# Fitting a nanobody to the mixed surface of ATP11

This site on ATP11, a protein from Oligohymenophorea, mixes acidic and basic side chains with exposed hydrophobic ones. A binder must cover the nonpolar surface while compensating any charged groups that it strips of water.

Target sequence: MKLSLIERESRDNVVDIWMKYHNNRNENVAYAISKKEYQKLTDRVKQSPMFLMPVKKNENDGNHFMMIGQGQEKTFMYTFLEDFKNNQTNAQPYFVLTIFDELLDKKDIALVRGDIINYKIDKNQANMVLNYSLSSYLKDDLYNKFVYNFNHQTHEFSFDDFKSHFKLE

Starting nanobody: EVQLVESGGGLVQPGRSLTLSCAASGFTVSNRHLGWYRQAPGKQRELVAAINIIDTKYADSVKGRFTISRDNAKNSIYLQMNSLRPEDTALYYCARLILIDDGFEATVWGQGTQVTVSS

Here is the predicted structure of the unmutated complex.
């Protein structure tokens, strides 16, 4: 989809077009964030690029596997944690989030797309990963406890608190 | 076409509870900011609660008493109103919102549902 073609639309309509386009596709998920959210997110990614990402089979099921999320500028890459630990060079991403800022100055929005790689996660799981990634960076208490501490104060990172919050057991 | 349809209003005694529902069509509630507004007679419409994938927000006058929630399977949002007071009497509207620097701006409105709290 060409972002320049929707520039004349209202902010609300741009988001509608973006979401409707991606809702019809199994290979990706989508969202939109405000300019204020974009600035907070990108600043925190610079500060704290690495974070743990659980992938649950169902929202109310403790059954899960772990990914490592790695943010750089406007992109997040998610790899299976065991692959990352065993061979960082050859660990392939399961999921990639991309943030598009072409409309940031004119519409006060950034558009978000998540791309599912080789069907390693389903669309429901991809939506959960998108939602948790944004909440973890944008909610101050989650950021401090689970992202900042993971990057900068690892002895303060409580895996028990993390498991409890995400209902992994 | 984007539509929001409220239901669940009525007459209720002070101290009781009521649940409002808002069914959305033409878009997916999980992808957007939504909220509840209310308008008492002779007053301006005010934000009561808002929800998106990240967080919830409440007006100070309803914190601890009202809870906004979302059900993605039913493409709906809800307002659980506990410990109702006469000053909660208003026409309650569901709205689709956009986040702006100074808060929220409603871009789509429902028709409203009346809540009356009276002995």
């Amino acid at each position: 989809m060409k972002l320049s073609l929707i520039e004349r639309e209202s902010r609300d309509n741009v988001v509608d077009i973006w979401m409707k386009y991606h809702n019809n596709r199994n290979e990706n998920v989508a969202y939109a964030i405000s300019k204020k959210e974009y600035q907070k997110l990108t600043d925190r990614v610079k500060q704290s690029p690495m974070f743990l990402m659980p992938v649950k089979k169902n929202e109310n099921d403790g059954n899960h596997f772990m990914m490592i999320g790695q943010g750089q500028e406007k992109t997040f890459m998610y790899t299976f944690l065991e692959d990352f630990k065993n061979n960082q060079t050859n660990a392939q991403p399961y999921f990639v989030l991309t943030i598009f800022d072409e409309l940031l100055d004119k519409k006060d929005i950034a558009l978000v797309r998540g791309d599912i790689i080789n069907y390693k996660i389903d669309k429901n799981q991809a939506n959960m990963v998108l939602n948790y990634s944004l909440s973890s960076y944008l909610k101050d208490d989650l950021y401090n406890k689970f992202v900042y501490n993971f990057n900068h104060q690892t002895h303060e990172f409580s895996f028990d608190d993390f498991k409890s919050h995400f209902k992994l057991e | 076409e984007v539509q929001l349809v409220e239901s669940g209003g009525g007459l209720v005694q002070p101290g009781r509870s009521l649940t409002l529902s808002c069914a959305a069509s033409g878009f997916t509630v999980s992808n957007r900011h939504l909220g509840w507004y209310r308008q008492a007679p002779g007053k301006q419409r005010e934000l009561v609660a808002a929800i998106n994938i990240i967080d919830t927000k409440y007006a100070d006058s309803v914190k601890g008493r009202f809870t906004i929630s979302r059900d993605n399977a039913k493409n709906s949002i809800y307002l659980q109103m506990n410990s109702l007071r006469p000053e909660d009497t208003a026409l309650y509207y569901c709205a689709r919102l956009i986040l702006i620097d100074d808060g929220f701006e409603a871009t789509v409105w429902g028709q409203g549902t009346q809540v009356t709290v009276s002995s």

All structures and binding changes here are computational predictions, not observations. Each mutant is compared with the baseline, the best design so far. Numbering runs sequentially along each chain, not by an antibody scheme, and residues belong to the binder unless assigned to the target.

## 1. Position 107

The CDR3 substitution p.Thr107Leu is predicted to be severely damaging. Thr107 lies against target Asp12 and hydrogen-bonds to it, whereas the mutant cannot be placed reliably. Leucine has no hydroxyl, so it probably crowds the carboxylate without offering a polar partner.

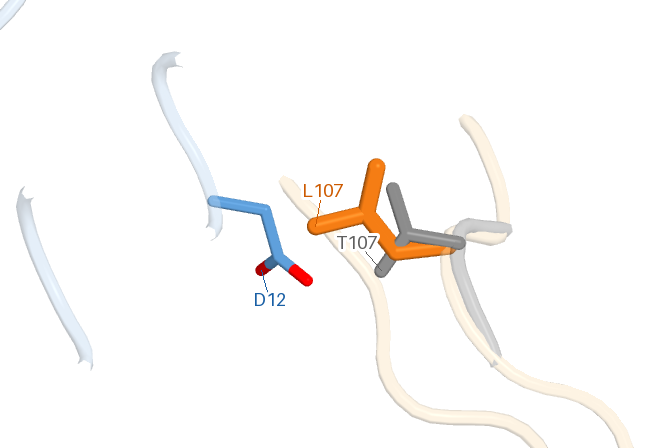
Overlaid on the baseline pose, p.Thr107Leu appears with the old side chain gray, the new one orange and target Asp12 blue. In every panel, a dashed line is a polar contact in that particular model; only those that persist from model to model count as bonds in the text.

## 2. Position 100

In CDR3, p.Ile100Tyr is predicted to be tolerated, with no clear change. Isoleucine only grazes target Arg11, while the larger tyrosine rests against it. However, Leu99 loses contact with target Glu37, perhaps cancelling the gain. The baseline keeps isoleucine.

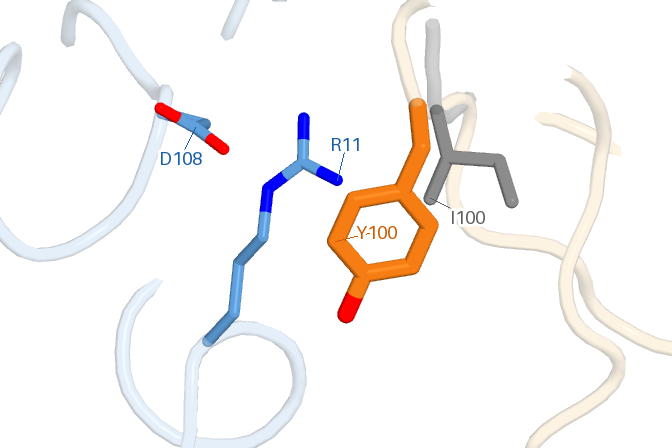
The p.Ile100Tyr substitution is shown with target Arg11 and Asp108.

## 3. Position 98

Shortening a CDR3 side chain through p.Ile98Val is predicted to be tolerated, an essentially neutral result. Isoleucine contacts target Arg11 and Asp12; valine just reaches the latter. That packing appears dispensable here, but the mutant is not adopted.

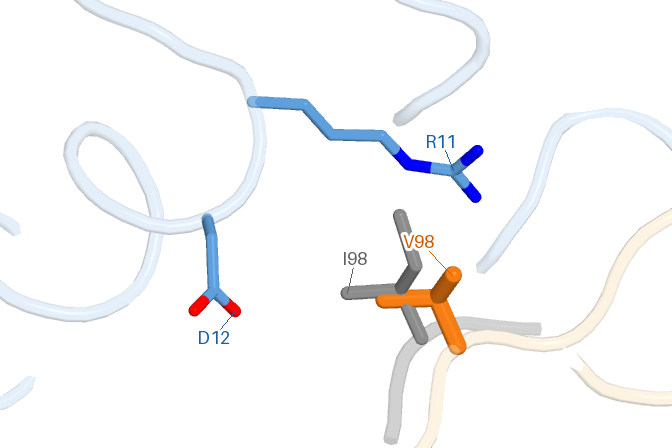
Target Arg11 and Asp12 accompany p.Ile98Val.

## 4. Positions 31 and 32

Together, p.Asn31Ser and p.Arg32Met in CDR1 are predicted to be highly damaging. In the baseline, Asn31 touches target Met19, while Arg32 forms salt bridges with target Asp12 and Asp16 and leans on target Val15. No dependable pose emerges for the mutant. Lost positive charge is a plausible cause, although neither substitution is isolated.

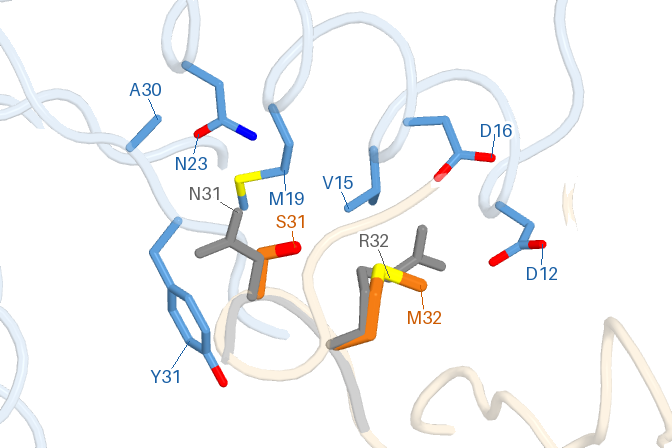
Here p.Asn31Ser and p.Arg32Met are overlaid on the baseline pose near target Asp12, Val15, Asp16 and Met19.

## 5. Positions 32, 53 and 99

Combining p.Arg32Leu, p.Ile53Phe and p.Leu99Thr is predicted to be severely damaging. Besides removing arginine's charge, it alters Ile53, which sits against target Tyr31 and Asn131, and Leu99, which meets target Ser34 and Glu37. With all three loops changed and the mutant's placement uncertain, the effects cannot be separated.

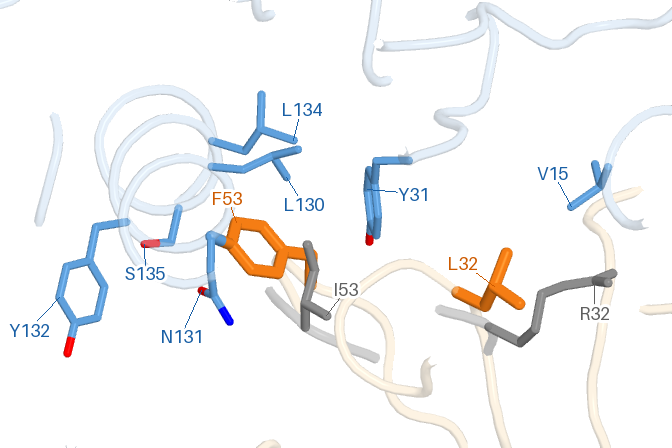
The view shows p.Ile53Phe and p.Arg32Leu among target residues including Val15, Tyr31 and Asn131.

## 6. Position 32

On its own, p.Arg32Tyr is predicted to be strongly damaging. Tyrosine can donate a hydrogen bond, but cannot replace arginine's salt bridges to target Asp12 and Asp16, and no convincing complex results. This suggests that the acidic patch needs a cation here.

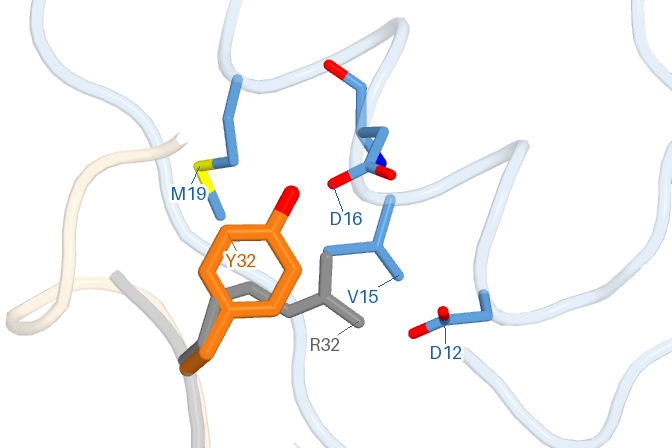
Superimposed on the baseline pose, p.Arg32Tyr appears beside target Asp12, Val15, Asp16 and Met19.

## 7. Positions 32 and 53

Pairing p.Arg32Tyr with p.Ile53Thr is predicted to be very damaging. Threonine offers less nonpolar surface to target Tyr31 and Asn131, and the mutant has no trustworthy pose. Since Tyr32 alone suffices for a large loss, we learn only that Thr53 does not rescue it.

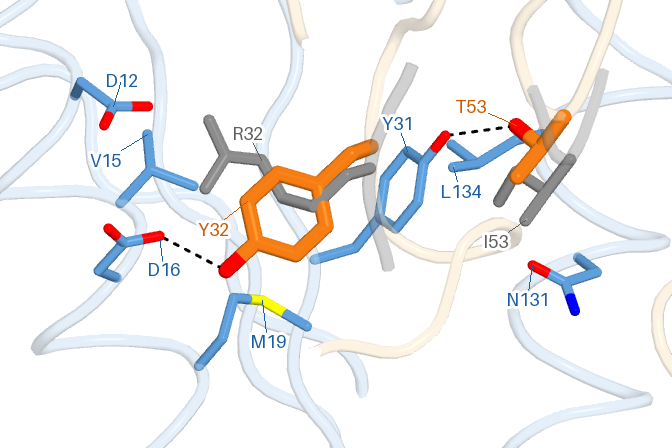
Both p.Ile53Thr and p.Arg32Tyr are drawn with target residues including Asp12, Asp16, Tyr31 and Asn131.

## 8. Positions 26, 33 and 52

The mutant carrying p.Gly26Glu, p.His33Val and p.Asn52Val is predicted to suffer severe damage. Gly26 only skims target Lys20, and His33 and Asn52 lightly touch target Tyr31 and Glu37. Such faint contacts do not explain why the mutant lacks a reliable pose; altered loop shape is one possibility.

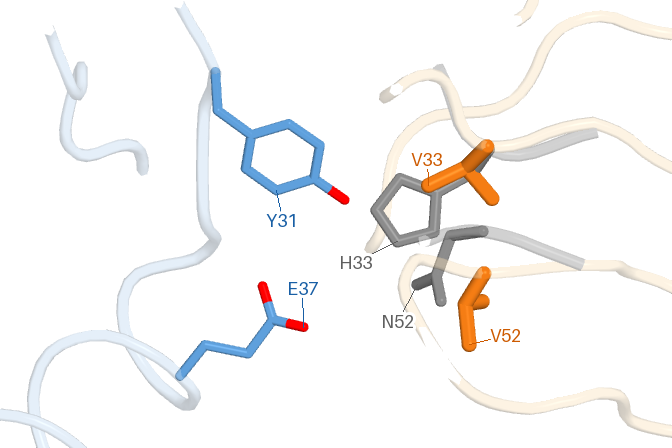
Target Tyr31 and Glu37 are shown with p.Asn52Val and p.His33Val.

## 9. Positions 100 and 107

Jointly, p.Ile100Phe and p.Thr107Ile are predicted to be highly damaging. The mutant's contacts cannot be assigned with confidence. An aromatic residue at position 100 is tolerated in mutant 2, so suspicion falls, without proof, on losing the Thr107 hydrogen bond to target Asp12.

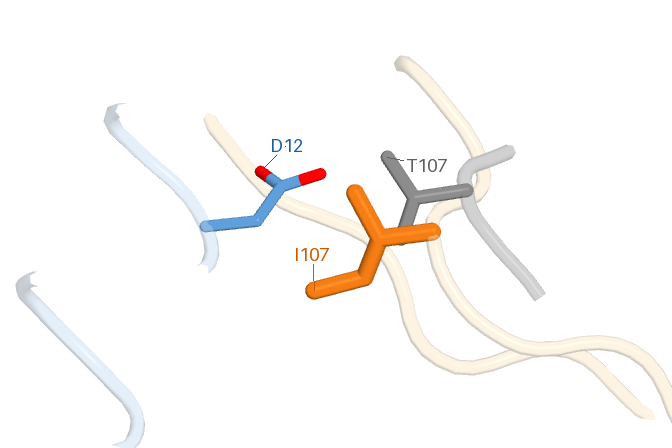
This close-up shows p.Thr107Ile and target Asp12.

## 10. Position 96

The prediction for p.Arg96His in CDR3 is that it is severely damaging. Arg96 pairs with both target Asp12 and Asp16, whereas the mutant finds no secure placement. Histidine, shorter and mostly uncharged at neutral pH, probably lacks both the reach and the charge required.

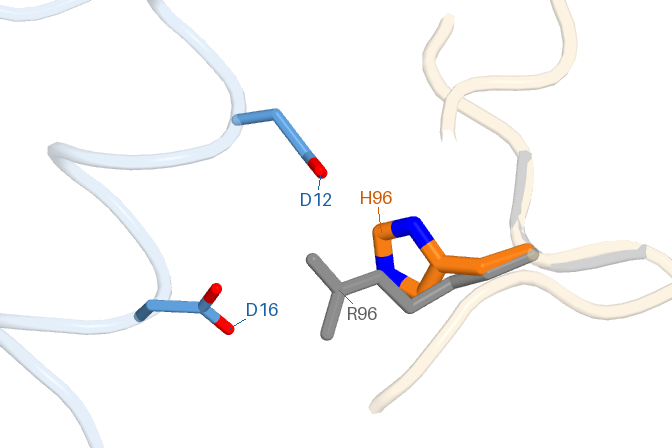
Laid onto the baseline pose, p.Arg96His is seen with target Asp12 and Asp16.

## 11. Position 55

In CDR2, p.Asp55Glu is predicted to be tolerated, making little difference. Asp55 forms a salt bridge with target Lys139, while the longer glutamate has no persistent partner. This ion pair apparently contributes little, perhaps because water competes for it. The starting design remains the baseline.

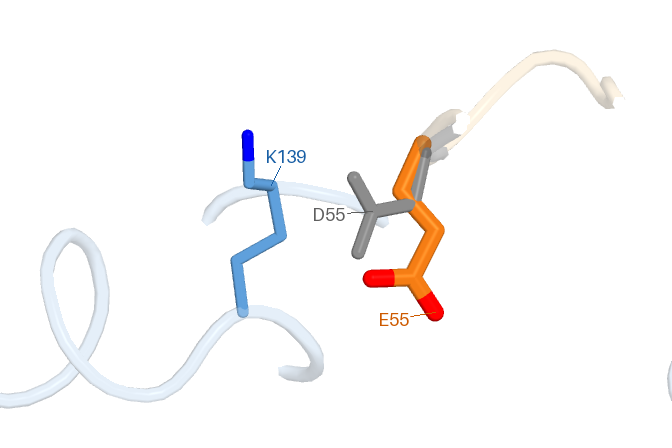
Target Lys139 is drawn beside p.Asp55Glu.

## 12. Positions 30 and 101

Together, p.Ser30Arg and p.Asp101Ser are predicted to be advantageous. Asp101 merely brushes target Lys36, but Ser101 hydrogen-bonds to target Asp108 through both backbone and side chain. A hydroxyl plausibly suits that acidic neighbor better than another carboxylate does. Ser30 has no lasting contact, whereas Arg30 grazes target Met19, Asn124 and Asn127.

Nearby, Asn31 exchanges packing against target Met19 for a hydrogen bond to target Asn127, and Arg32 shifts from target Val15 to Met19. Ile98 loses its packing with target Asp12. Neither substitution can take sole credit, and both enter the baseline.

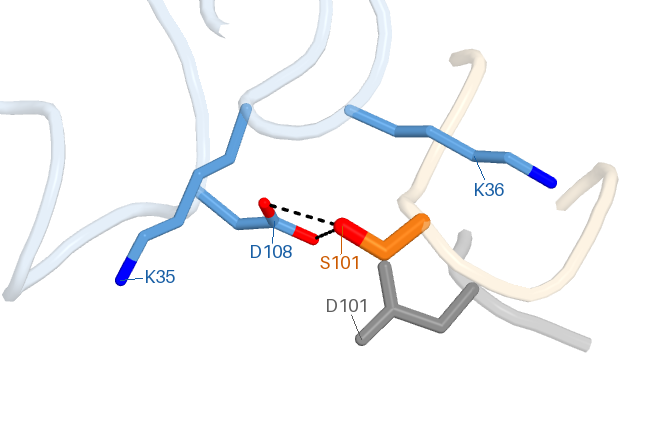
The p.Asp101Ser substitution appears with target Lys35, Lys36 and Asp108.

## 13. Position 99

The single substitution p.Leu99Ser is predicted to be advantageous and is carried forward. Leucine's packing against target Ser34 and Glu37 gives way to a backbone hydrogen bond with target Arg11, possibly because CDR3 settles differently. The gain comes even though Arg32 loses its salt bridge to target Asp12 and Ile54 its contact with target Lys139.

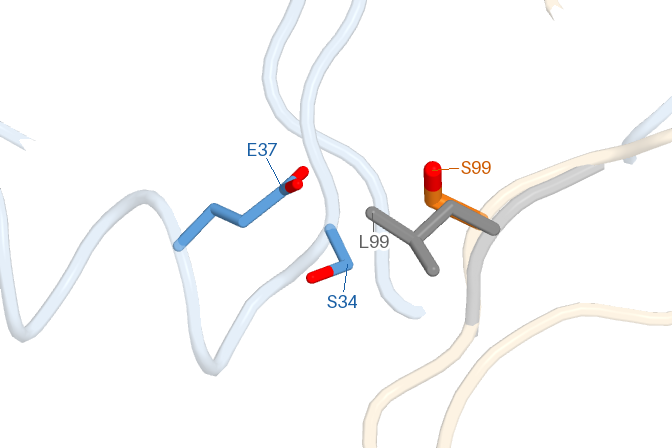
Target Ser34 and Glu37 are displayed alongside p.Leu99Ser.

## 14. Position 32

Reversing a charge with p.Arg32Glu is predicted to be severely damaging. Arg32 now pairs with target Asp16 and lies against target Met19. Glutamate would presumably be repelled by the acidic patch, and the mutant yields no credible pose.

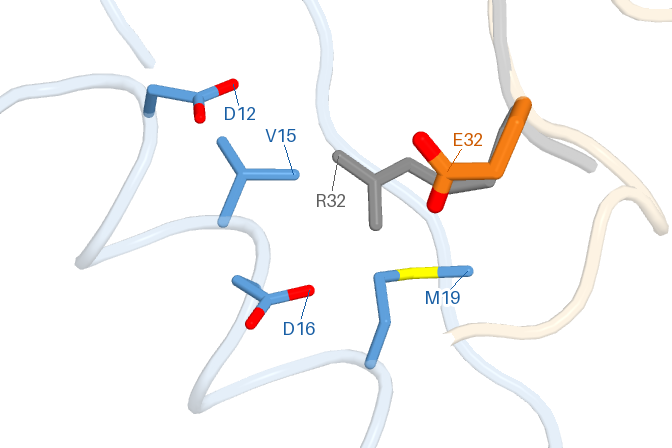
An overlay on the baseline pose shows p.Arg32Glu with target Asp12, Val15, Asp16 and Met19.

## 15. Position 101

Introducing p.Ser101Arg is predicted to be damaging. The backbone hydrogen bond to target Asp108 survives, but the side-chain bond disappears and no salt bridge replaces it. Elsewhere, Ile98 regains target Asp12 and Ile54 loses target Ser135. A well-placed hydroxyl seems more useful here than a complementary charge, and serine stays.

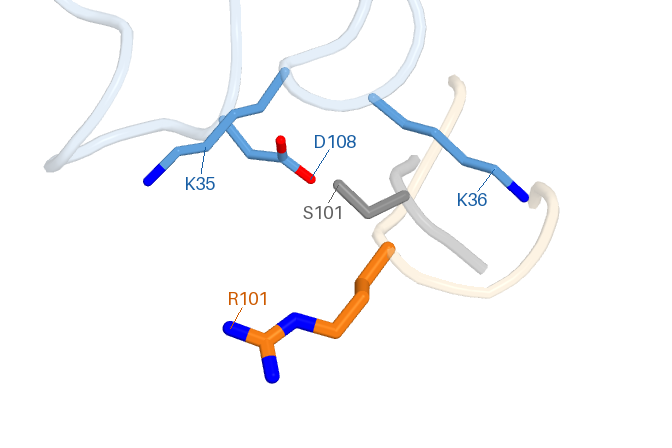
Here p.Ser101Arg is drawn with target Lys35, Lys36 and Asp108.

## 16. Positions 26, 96 and 99

The combination of p.Gly26Glu, p.Arg96Lys and p.Ser99Asp is predicted to be strongly damaging. Glu26 gives up a faint contact with target Lys20, while Lys96 preserves the salt bridges to target Asp12 and Asp16. Asp99 retains the backbone bond to target Arg11 but brings negative charge close to target Glu37, and Ser101 loses its side-chain bond to target Asp108.

Added contacts, from Arg32 to target Asp12 and Val15 and from Ile53 to target Leu130, do not compensate. Repulsion at position 99 is a reasonable suspect, though the other substitutions may contribute.

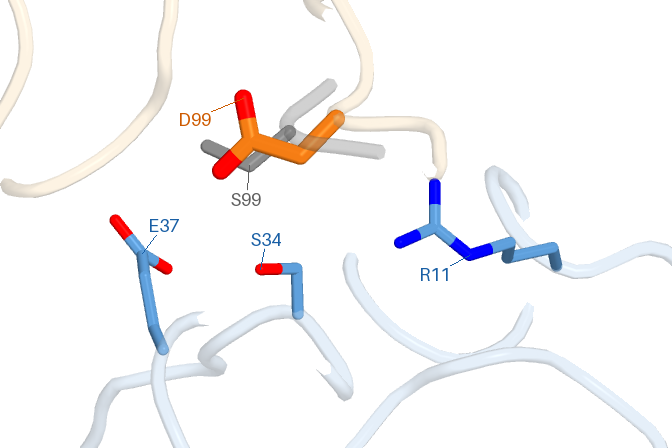
The view of p.Ser99Asp includes target Arg11, Ser34 and Glu37.

## 17. Positions 26 and 54

As a pair, p.Gly26Lys and p.Ile54Pro are predicted to be damaging, leaving the baseline unchanged. Lys26, like glycine, scarcely reaches target Lys20. Pro54 keeps isoleucine's contacts with target Ser135 and Leu138 and adds target Lys139. Arg32 regains target Asp12 and Val15, and Ile53 gains a backbone hydrogen bond to target Tyr31, but Ser99 loses its bond to target Arg11. These contacts do not clearly explain the decline; removing glycine or adding proline may strain a loop.

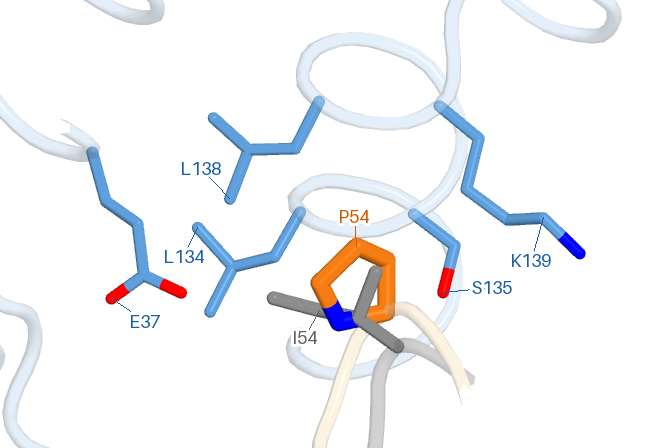
Target residues around p.Ile54Pro include Leu134, Ser135, Leu138 and Lys139.

## 18. Positions 28, 30 and 99

Collectively, p.Thr28Ser, p.Arg30Ile and p.Ser99Leu are predicted to be advantageous, and all three are kept. Ser28 brushes target Asn23, as threonine does. Ile30 retains light contact with target Met19 and Asn127, trading target Asn124 for Asn23. Leu99 exchanges the backbone bond to target Arg11 for packing against target Glu37.

In CDR2, Ile53 gains contact with target Leu130 and a backbone hydrogen bond to target Asn131, while Ile54 moves from target Leu138 to Leu134. Closer packing on this helix may explain the benefit. Leucine's removal helps in mutant 13, so either its effect depends on context or the accompanying substitutions outweigh its cost.

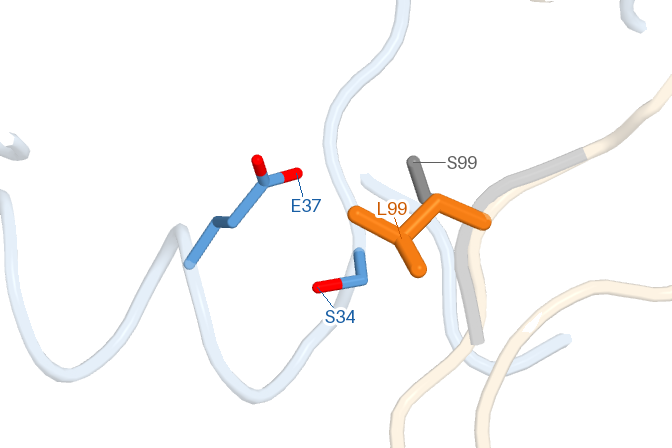
The p.Ser99Leu substitution is shown beside target Ser34 and Glu37.

## What the target asks of a binder

Mutant 18 is the best design overall, predicted to bind far better than the start. Its net substitutions are p.Thr28Ser, p.Ser30Ile and p.Asp101Ser.

Final sequence: EVQLVESGGGLVQPGRSLTLSCAASGFSVINRHLGWYRQAPGKQRELVAAINIIDTKYADSVKGRFTISRDNAKNSIYLQMNSLRPEDTALYYCARLILISDGFEATVWGQGTQVTVSS

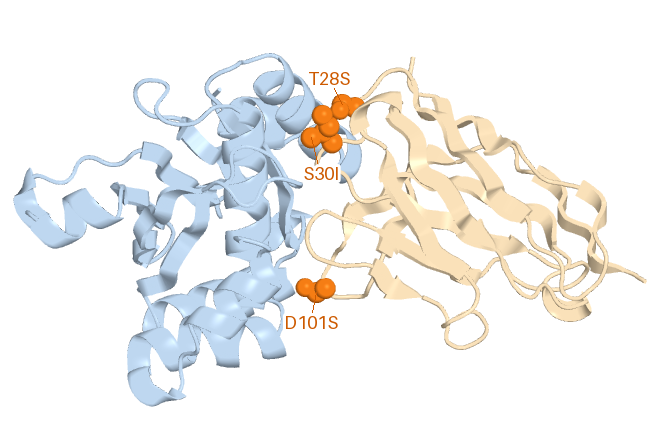
The whole final complex shows the target in pale blue and the binder in pale orange, with side chains that differ from the start as orange spheres.

Above all, the predictions favor satisfying target Asp12 and Asp16, using arginines at binder positions 32 and 96 and the threonine hydroxyl at 107. They also favor a small hydrogen-bond donor, serine, at 101 opposite target Asp108. The best design sets hydrophobic Ile53 and Ile54 against target Tyr31, Leu130 and Leu134, although neither position is tested alone.

Positions 55, 98 and 100 each tolerate an alternative, and 99 accommodates leucine or serine. The predictions argue against removing positive charge at 32 or 96, placing pure hydrocarbon at 107, using arginine at 101 and, less certainly, putting an acid at 99 beside target Glu37.